# Fitting a nanobody to citrate lyase acyl carrier protein

The site considered here, on the bacterial citrate lyase acyl carrier protein, posed a problem of mixed chemistry. Nonpolar side chains lay beside charged ones and exposed backbone groups, so a binder had to cover hydrophobic surface while compensating polar atoms for the water it displaced. All structures and binding effects described below were predicted by computation, and none was measured.

Target sequence: MKIAHPAFAGTLESSDLQVRIEPNNDGGIELVLDSTVEQQFGHAIRQVVLHTLDAMQVRDALVTIEDKGALDCVIRARVQAAVMRACDVQNIEWSQLS

Starting nanobody sequence: EVQLVESGGGLVQPGGSLRLSCAASDYTIIFILMGWYRQAPGKGREFVAAIWRNGKPYYADSVKGRFTISRDNSKNTVYLQMNSLRAEDTAVYYCAAQAALNDGYWYWGQGTQVTVSS

In silico complex, binder last:
């Protein structure tokens, strides 16, 4: 999937995360992580994010994450939502865009 | 329910300038991202510019250097300064935003017409 414009998903509530995504014209994935559990889980969080982006075939993105202790399944869901919201916003006439 | 209301559209000559504004109806809603899309007759909706709550902007290549996006968080308002306008900029301009409250679903305004004509 190609990131076409900025978008975000998620909240800054406890056990959630906010995922902000933008196009990266310089190429590749750039990931900035700010997590309340970064010292213990930062590497694992980055791996879930990168694996999710790879599974969605996102090759070029600037990703900024603010994490409040989300579980891996929540991280995956919010990354997927951010990607989808940053793609295919071309057809406002269909009510399923949100 | 949150409504986004655009203003500042109109008719302008090529090379001219317009400033669009978009205000949210509820000042208490936190918008993480606010921006502008446009749609010319018979075409799909096209991204123009967006600005994060911290002020970081992002522009489509077609408008870089000519358009400037800004926001006033205290008024829940986003602005688009459009300079050096061309006929190709003629479109309905839509305000769009993502609120923290609904974890990032897109809200859309009703649009304002911008016409660049001799």
């Amino acid at each position: 999937m190609k990131i076409a414009h900025p978008a975000f998903a998620g909240t800054l509530e406890s056990s959630d995360l906010q995922v902000r995504i933008e196009p990266n014209n310089d190429g590749g994935i750039e990931l900035v992580l700010d997590s309340t559990v970064e010292q213990q889980f930062g590497h694992a969080i980055r791996q879930v994010v990168l694996h999710t982006l790879d599974a969605m075939q996102v090759r070029d993105a600037l990703v900024t994450i603010e994490d409040k202790g989300a579980l891996d399944c929540v991280i995956r869901a919010r990354v997927q939502a951010a990607v989808m919201r940053a793609c295919d916003v071309q057809n406002i006439e269909w009510s399923q865009l949100s | 329910e949150v409504q986004l209301v655009e203003s500042g559209g109109g008719l302008v000559q090529p090379g001219g300038s317009l400033r669009l504004s978009c205000a949210a109806s509820d000042y208490t809603i936190i918008f993480i991202l606010m921006g502008w899309y446009r749609q010319a007759p018979g075409k799909g909706r096209e991204f123009v510019a967006a600005i994060w709550r911290n002020g970081k902007p992002y522009y489509a290549d077609s408008v870089k250097g000519r358009f400037t996006i800004s926001r006033d968080n205290s008024k829940n308002t986003v602005y688009l300064q459009m300079n050096s306008l061309r006929a190709e900029d003629t479109a309905v301009y839509y305000c769009a935003a993502q609120a923290a409250l609904n974890d990032g679903y897109w809200y859309w305004g009703q649009g304002t017409q911008v016409t660049v004509s001799s």

Residues were numbered sequentially along each chain, without an antibody numbering scheme. In the starting model, the binder's CDR1, CDR2 and framework surrounded target residues His5 to Phe8, with CDR2 extending to Arg20, Glu22 and Pro23. CDR3 met the target at Ala7, Phe8, Gly10 and the helical residues Arg78 and Arg85. Every mutation was made in the binder, and each variant was built from, and compared with, the best design so far.

## 1. Tyr105Ala

Tyr105Ala in CDR3 improved predicted binding and was carried forward. The tyrosine had rested against target Arg85, which alanine only grazed, and binder Trp106 also lost contact with target Ala7. These losses did not explain the gain, although a smaller side chain may have let the loop settle more comfortably.

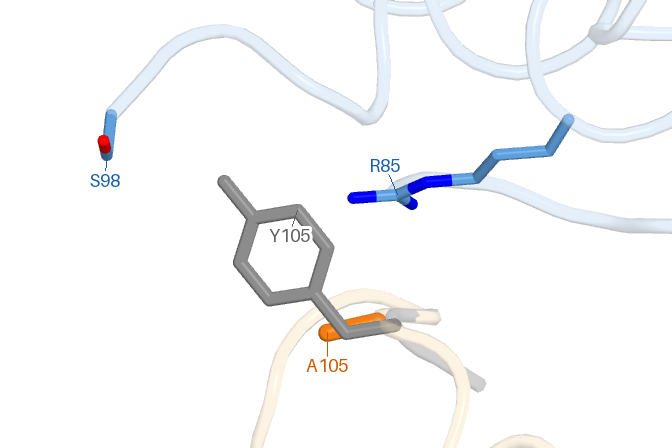
Tyr105Ala, with the old side chain in gray, the new one in orange, and target Arg85 and Ser98 in blue. In every panel, a dashed line is a polar contact in that particular model; only those that persist from model to model count as bonds in the text.

## 2. Ala100Leu

Ala100Leu in CDR3 left predicted binding essentially unchanged and was not kept. Alanine had skimmed target Phe8, Gly10 and Thr11, while leucine made equally faint contact with Phe8, Gly10, Leu12 and Gln18. Binder Asp103 lost its packing against target Gly10 and its salt bridge to Arg85. The extra hydrophobic bulk apparently found no pocket to fill.

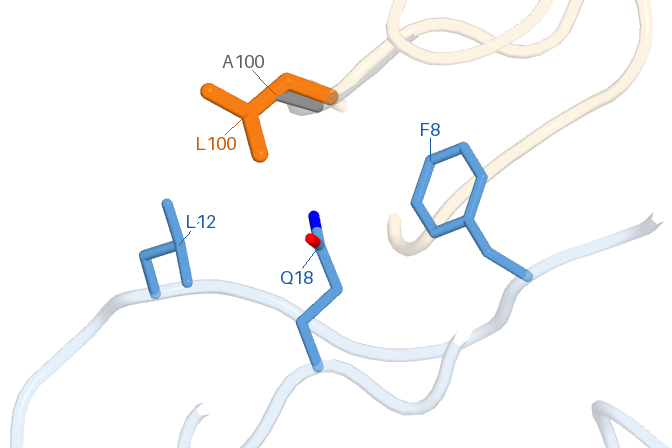
Ala100Leu beside target Phe8, Leu12 and Gln18.

## 3. Ala105Val

With Ala105Val, the design came out about level in the prediction, so alanine stayed. Both side chains only brushed target Arg85, suggesting that this position had room for a small branched residue but gained nothing from it.

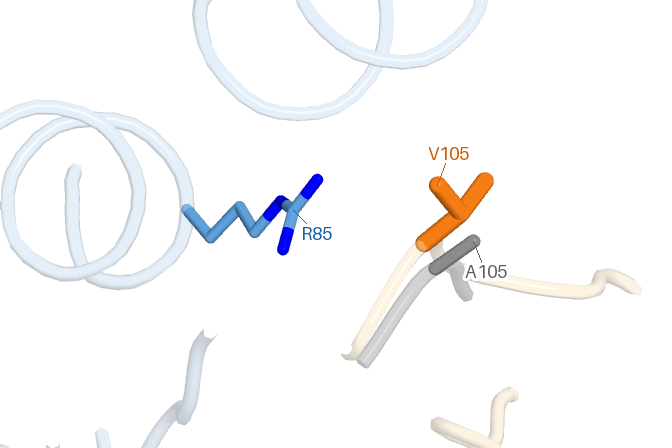
Ala105Val beside target Arg85.

## 4. Ala99Ser

The CDR3 variant Ala99Ser was expected to be a stronger binder and became the best design so far. Serine, like alanine, scarcely reached target Phe8, while binder Asp103 gave up its packing against target Gly10 and its salt bridge to Arg85. No new contact accounted for the improvement. The small hydroxyl group may have supported the loop's own conformation.

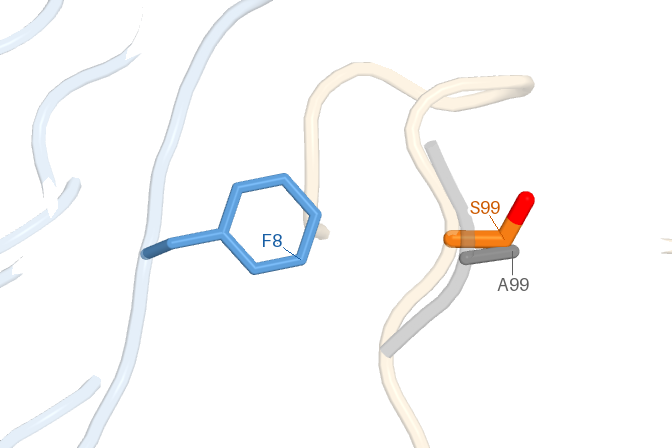
Ala99Ser beside target Phe8.

## 5. Pro57Thr and Trp106Pro

Pro57Thr in CDR2 and Trp106Pro in CDR3 together greatly reduced predicted binding and were discarded. Position 57 had no lasting target contact with either residue. Trp106 had lain against target Arg85 and hydrogen-bonded to its backbone, whereas proline, which has no hydrogen-bond donor, hardly reached it. Target Ala7 lost binder Trp52 and Gln98 as partners and gained Leu33. Removal of the indole was the likelier cause, though this pair could not establish that.

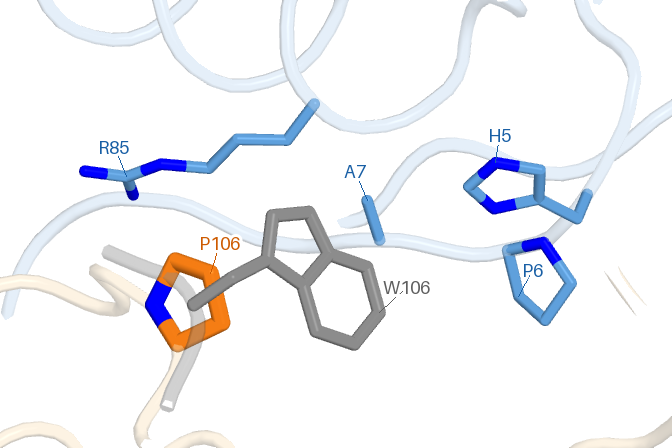
Trp106Pro with target His5, Pro6, Ala7 and Arg85.

## 6. Lys56Asn and Leu101Asp

Lys56Asn in CDR2, combined with Leu101Asp in CDR3, came out ahead in the prediction, and both were retained. Lysine's salt bridge to target Glu22 disappeared, and asparagine formed no persistent contact in its place. Position 101 stayed clear of the target before and after, while binder Tyr37 gained contact with target Val89.

An exposed salt bridge often contributes little, and aspartate suits a watery environment better than leucine does. Either consideration may have mattered, but neither mutation could be credited alone.

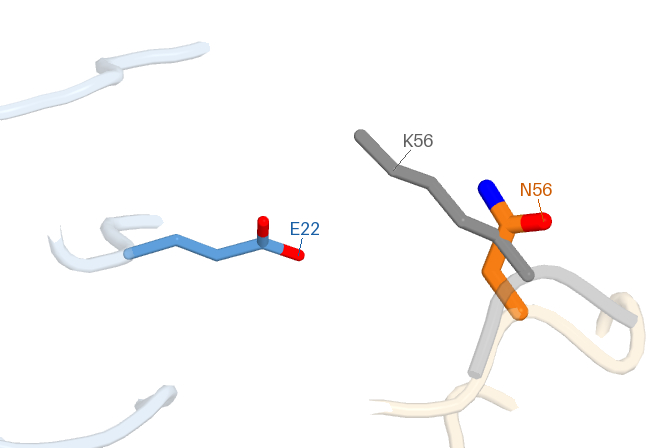
Lys56Asn beside target Glu22.

## 7. Ser99Tyr and Ala105Ser

The variant carrying Ser99Tyr and Ala105Ser was expected to be a much weaker binder and was set aside. Ser105 gained a hydrogen bond to target Arg85, but Tyr99 engaged target Phe8 no more than serine had. Binder Trp106 regained contact with target Ala7, and binder Asp103 lost its packing against target Arg78. A ring at position 99 may have crowded the loop, although the two effects were not separated.

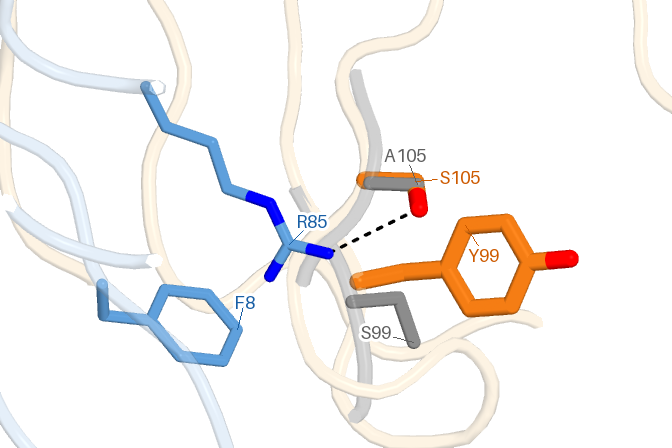
Ser99Tyr and Ala105Ser with target Phe8 and Arg85.

## 8. Arg53Tyr and Asp101Tyr

Predicted binding was reduced by Arg53Tyr in CDR2 together with Asp101Tyr in CDR3, and neither was kept. Neither position made steady contact with the target, before or after. Target Ala7 exchanged binder Trp52 for Trp106, which offered little explanation. Replacing charges with aromatic rings may have altered the loops indirectly.

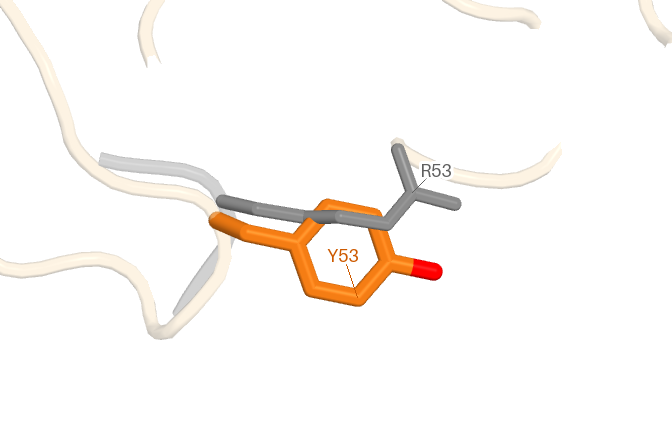
Arg53Tyr, with no target residue near enough to be drawn.

## 9. Trp106Pro

On its own, Trp106Pro came out far behind in the prediction and was rejected. Proline kept neither the packing against target Arg85 nor the hydrogen bond to its backbone. Target Ala7 again traded binder Trp52 and Gln98 for Leu33, and binder Tyr37 parted from target Val89. This mutation was thus sufficient for a large loss without Pro57Thr, plausibly because the indole anchored this end of CDR3.

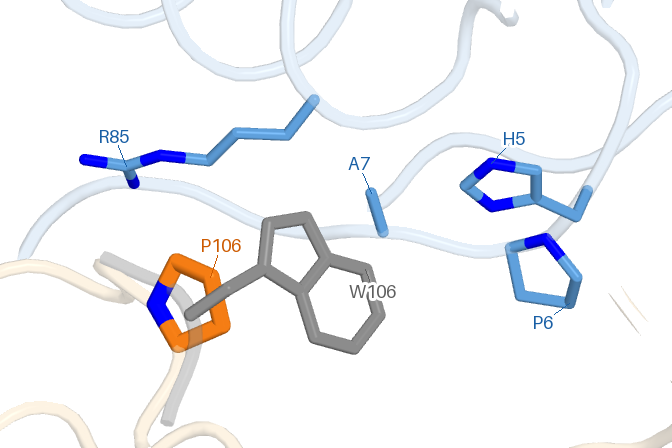
Trp106Pro near target His5, Pro6, Ala7 and Arg85.

## 10. Gly104Gln

Gly104Gln in CDR3 sharply reduced predicted binding, so glycine remained. Its backbone hydrogen bond to target Arg85 gave way to glutamine contacts with Phe8 and Gly10, including a hydrogen bond to the Gly10 backbone. However, neighbouring binder Asp103 lost its own backbone bond to Gly10, along with its packing and salt bridge at target Arg78. The new side chain seemed to win its contacts by displacing more useful ones.

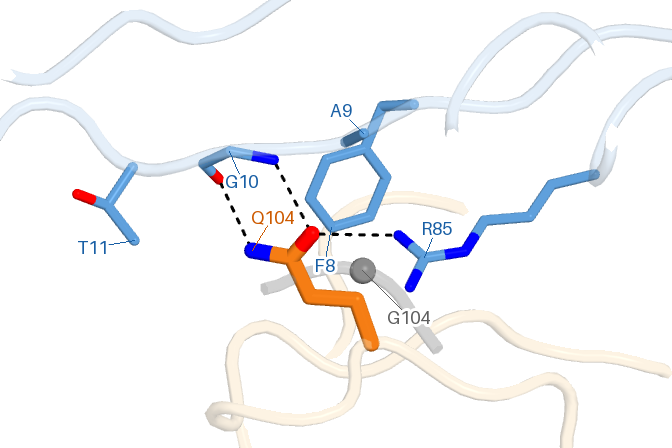
Gly104Gln with target Phe8, Ala9, Gly10, Thr11 and Arg85.

## 11. Asp103Glu

Predicted binding was about the same after Asp103Glu in CDR3, and aspartate was retained. Glutamate preserved the hydrogen bonds from the binder backbone to target Gly10 and Arg85. It still lay against target Arg78, but without the salt bridge. This suggested that backbone placement and packing mattered more here than the ion pair.

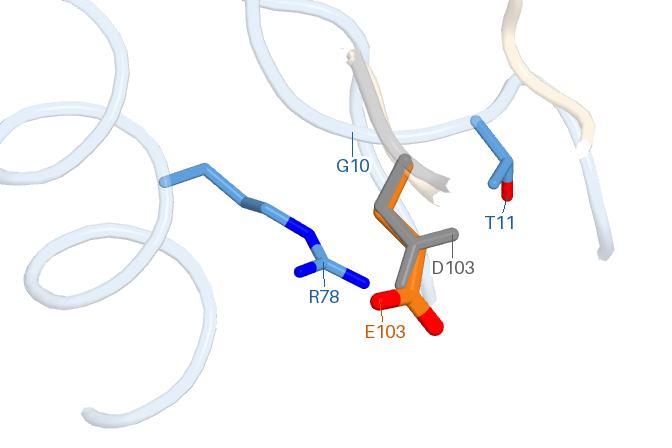
Asp103Glu with target Gly10, Thr11 and Arg78.

## 12. Leu33Phe

Leu33Phe in CDR1 was expected to give a far weaker binder and was dropped. Leucine had sat against target Pro6. The variant could not be placed reliably on the target, so its contacts were unknown, but a rigid phenyl ring may have been too large for the space that leucine occupied.

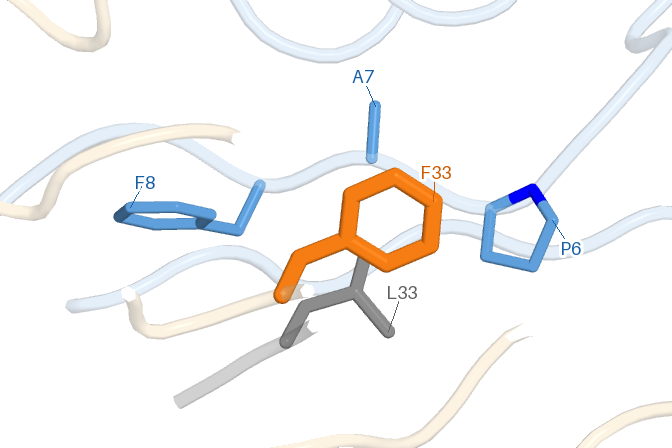
Leu33Phe with target Pro6, Ala7 and Phe8.

## 13. Gly104Asp

Gly104Asp fell far behind in the prediction and was not adopted. A salt bridge to target Arg85 replaced glycine's backbone hydrogen bond to that residue. Binder Asp103 lost its backbone bond to target Gly10 and its packing against Arg78, and binder Gln98 lost contact with target Ala7. Both a neutral and a charged side chain had now dislodged Asp103, implying that the loop needed glycine's small size or backbone freedom.

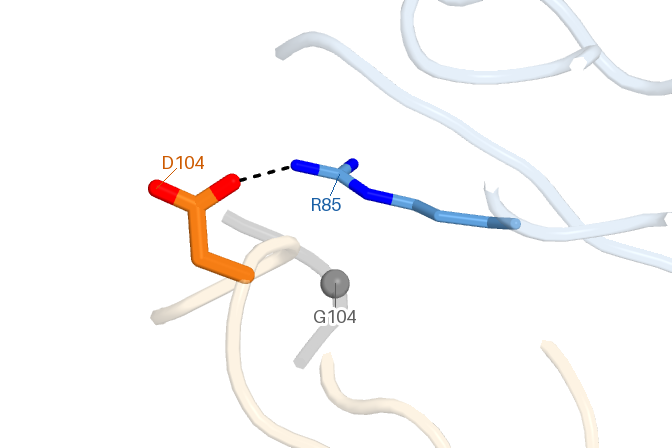
Gly104Asp beside target Arg85, with the old binder laid onto the new pose.

## 14. Trp106Met

With Trp106Met, predicted binding was greatly reduced, and tryptophan stayed. Methionine made no stable target contact, forfeiting both the packing and the hydrogen bond at Arg85, while target Ala7 exchanged binder Trp52 for Leu33. Hydrophobicity alone apparently could not replace a broad ring bearing a hydrogen-bond donor.

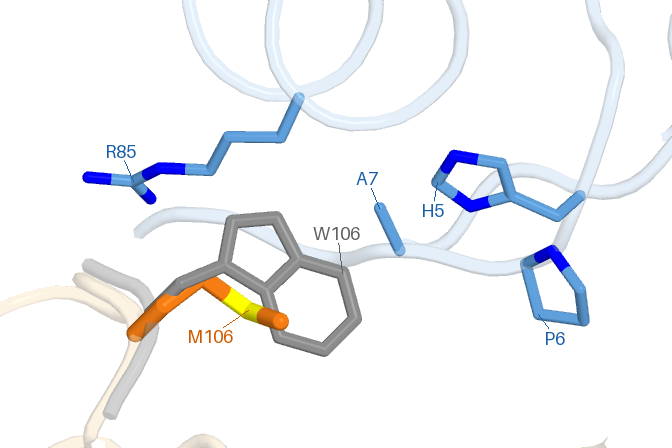
Trp106Met with target His5, Pro6, Ala7 and Arg85.

## 15. Trp52Tyr and Ser99Met

Trp52Tyr in CDR2 and Ser99Met in CDR3 together came out far behind in the prediction and were discarded. Trp52 had spanned target Pro6, Ala7, Phe8, Arg20 and Glu22, hydrogen-bonding to the last, whereas Ser99 had only grazed Phe8. No dependable model of the new complex emerged. Tyrosine may have covered too little surface, methionine may have crowded CDR3, or both.

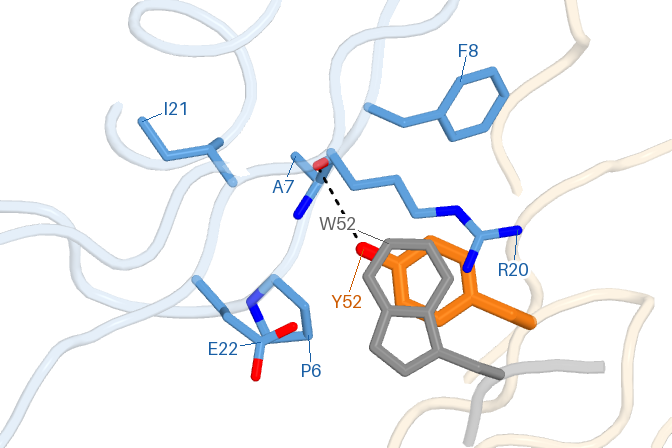
Trp52Tyr with target Pro6 to Phe8 and Arg20 to Glu22.

## 16. Ser99Leu

The Ser99Leu variant was expected to be a much weaker binder and was not kept. Leucine, like serine, made only marginal contact with target Phe8. Binder Asp103 recovered its packing against target Gly10 and its salt bridge to Arg85, and binder Trp106 again met target Ala7, so the contacts did not explain the loss. Alongside the paired trials containing tyrosine and methionine, this single mutation suggested a size limit at position 99.

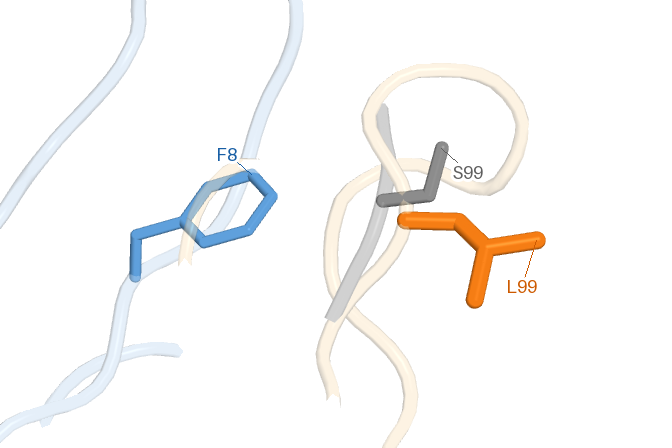
Ser99Leu beside target Phe8.

## 17. Ala50Tyr

Ala50Tyr in CDR2 greatly reduced predicted binding and was rejected. Alanine had fitted against target Pro6. Tyrosine reached both His5 and Pro6, but binder Trp52 lost contact with target Ala7. The ring may have acted as a wedge between surfaces that were already closely matched.

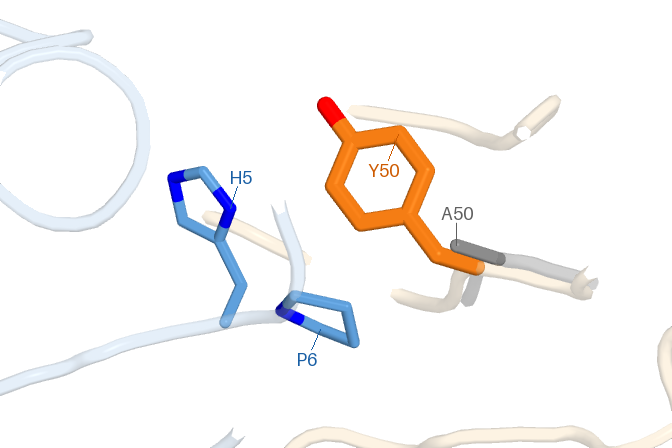
Ala50Tyr with target His5 and Pro6.

## 18. Gln98Ile and Asp103Tyr

The CDR3 pair Gln98Ile and Asp103Tyr ended far behind in the prediction and was set aside. Gln98 had lain against target Ala7 and Phe8, hydrogen-bonding to the Phe8 backbone, while Asp103 had engaged target Gly10, Arg78 and Arg85. The variant's placement was too uncertain to assign contacts. Isoleucine's lack of a polar group and tyrosine's bulk were both plausible causes.

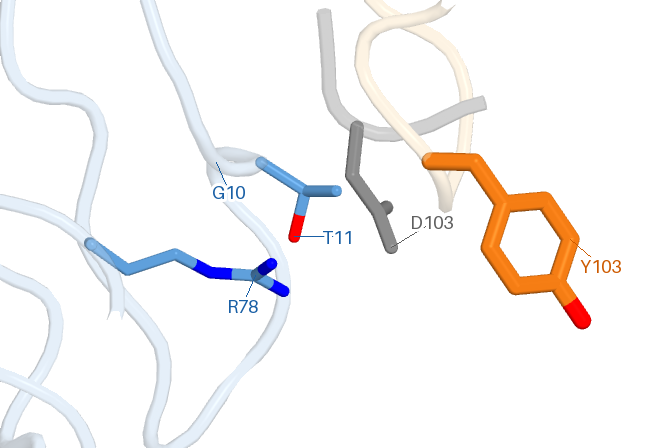
Asp103Tyr with target Gly10, Thr11 and Arg78, the variant laid onto the earlier design's pose.

## 19. Leu33Phe and Trp106Phe

Combining Leu33Phe with Trp106Phe was expected to give a far weaker binder, and neither was retained. Leu33 had contacted target Pro6 and Trp106 had held target Arg85, but the variant had no reliable bound arrangement. Phenylalanine lacks the indole's hydrogen-bond donor, yet Leu33Phe alone had caused a large loss, so the effect of Trp106Phe remained unresolved.

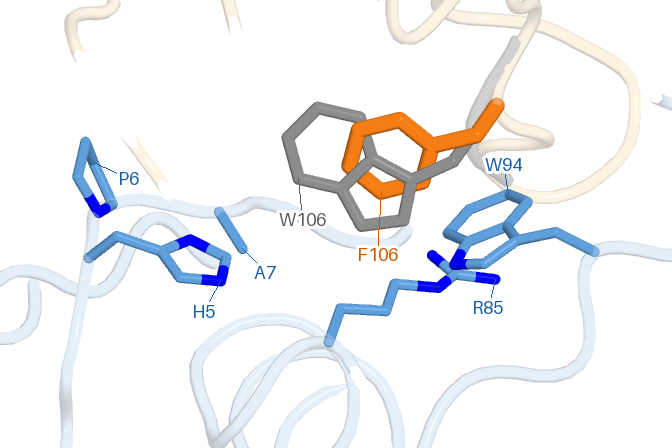
Trp106Phe with target His5, Pro6, Ala7, Arg85 and Trp94.

## The resulting design

The best design overall came from trial 6 and carried Lys56Asn, Ala99Ser, Leu101Asp and Tyr105Ala. It came out far ahead of the starting nanobody in the prediction, and its interface was modelled with confidence.

Final sequence: EVQLVESGGGLVQPGGSLRLSCAASDYTIIFILMGWYRQAPGKGREFVAAIWRNGNPYYADSVKGRFTISRDNSKNTVYLQMNSLRAEDTAVYYCAAQSADNDGAWYWGQGTQVTVSS

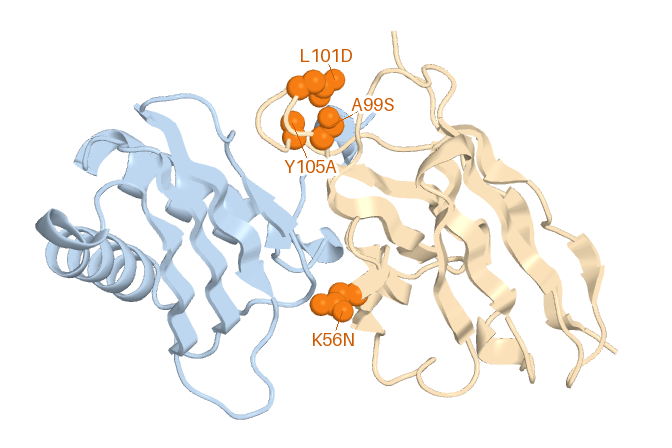
The whole final complex, with the target in pale blue, the binder in pale orange, and the side chains that differ from the start as orange spheres.

## What the target asked of a binder

The predictions favored a close, largely nonpolar fit around target His5 to Phe8, supplied by binder Ile32, Leu33, Tyr37, Phe47, Ala50, Trp52 and Tyr58, with Trp52 also hydrogen-bonding to target Glu22. Framework residues Tyr37, Arg45 and Trp108 covered target Val89, and Arg45 also reached target Trp94.

In CDR3, they favored hydrogen bonds involving backbone atoms. The Gln98 amide met the backbone of target Phe8, and the Trp106 indole met that of target Arg85. Aspartate or glutamate at 103, followed by glycine at 104, held the binder backbone against target Gly10 and Arg85. Small residues were preferred nearby: serine at 99, and alanine or valine at 105. Asn56 and Asp101 were supported only as a pair.

The predictions argued against enlarging binder positions 33 and 50, placing a bulky residue at 99, adding a side chain at 104 or removing the indole at 106. Several salt bridges appeared dispensable, and new contacts did not rescue predicted binding when they disturbed the existing fit.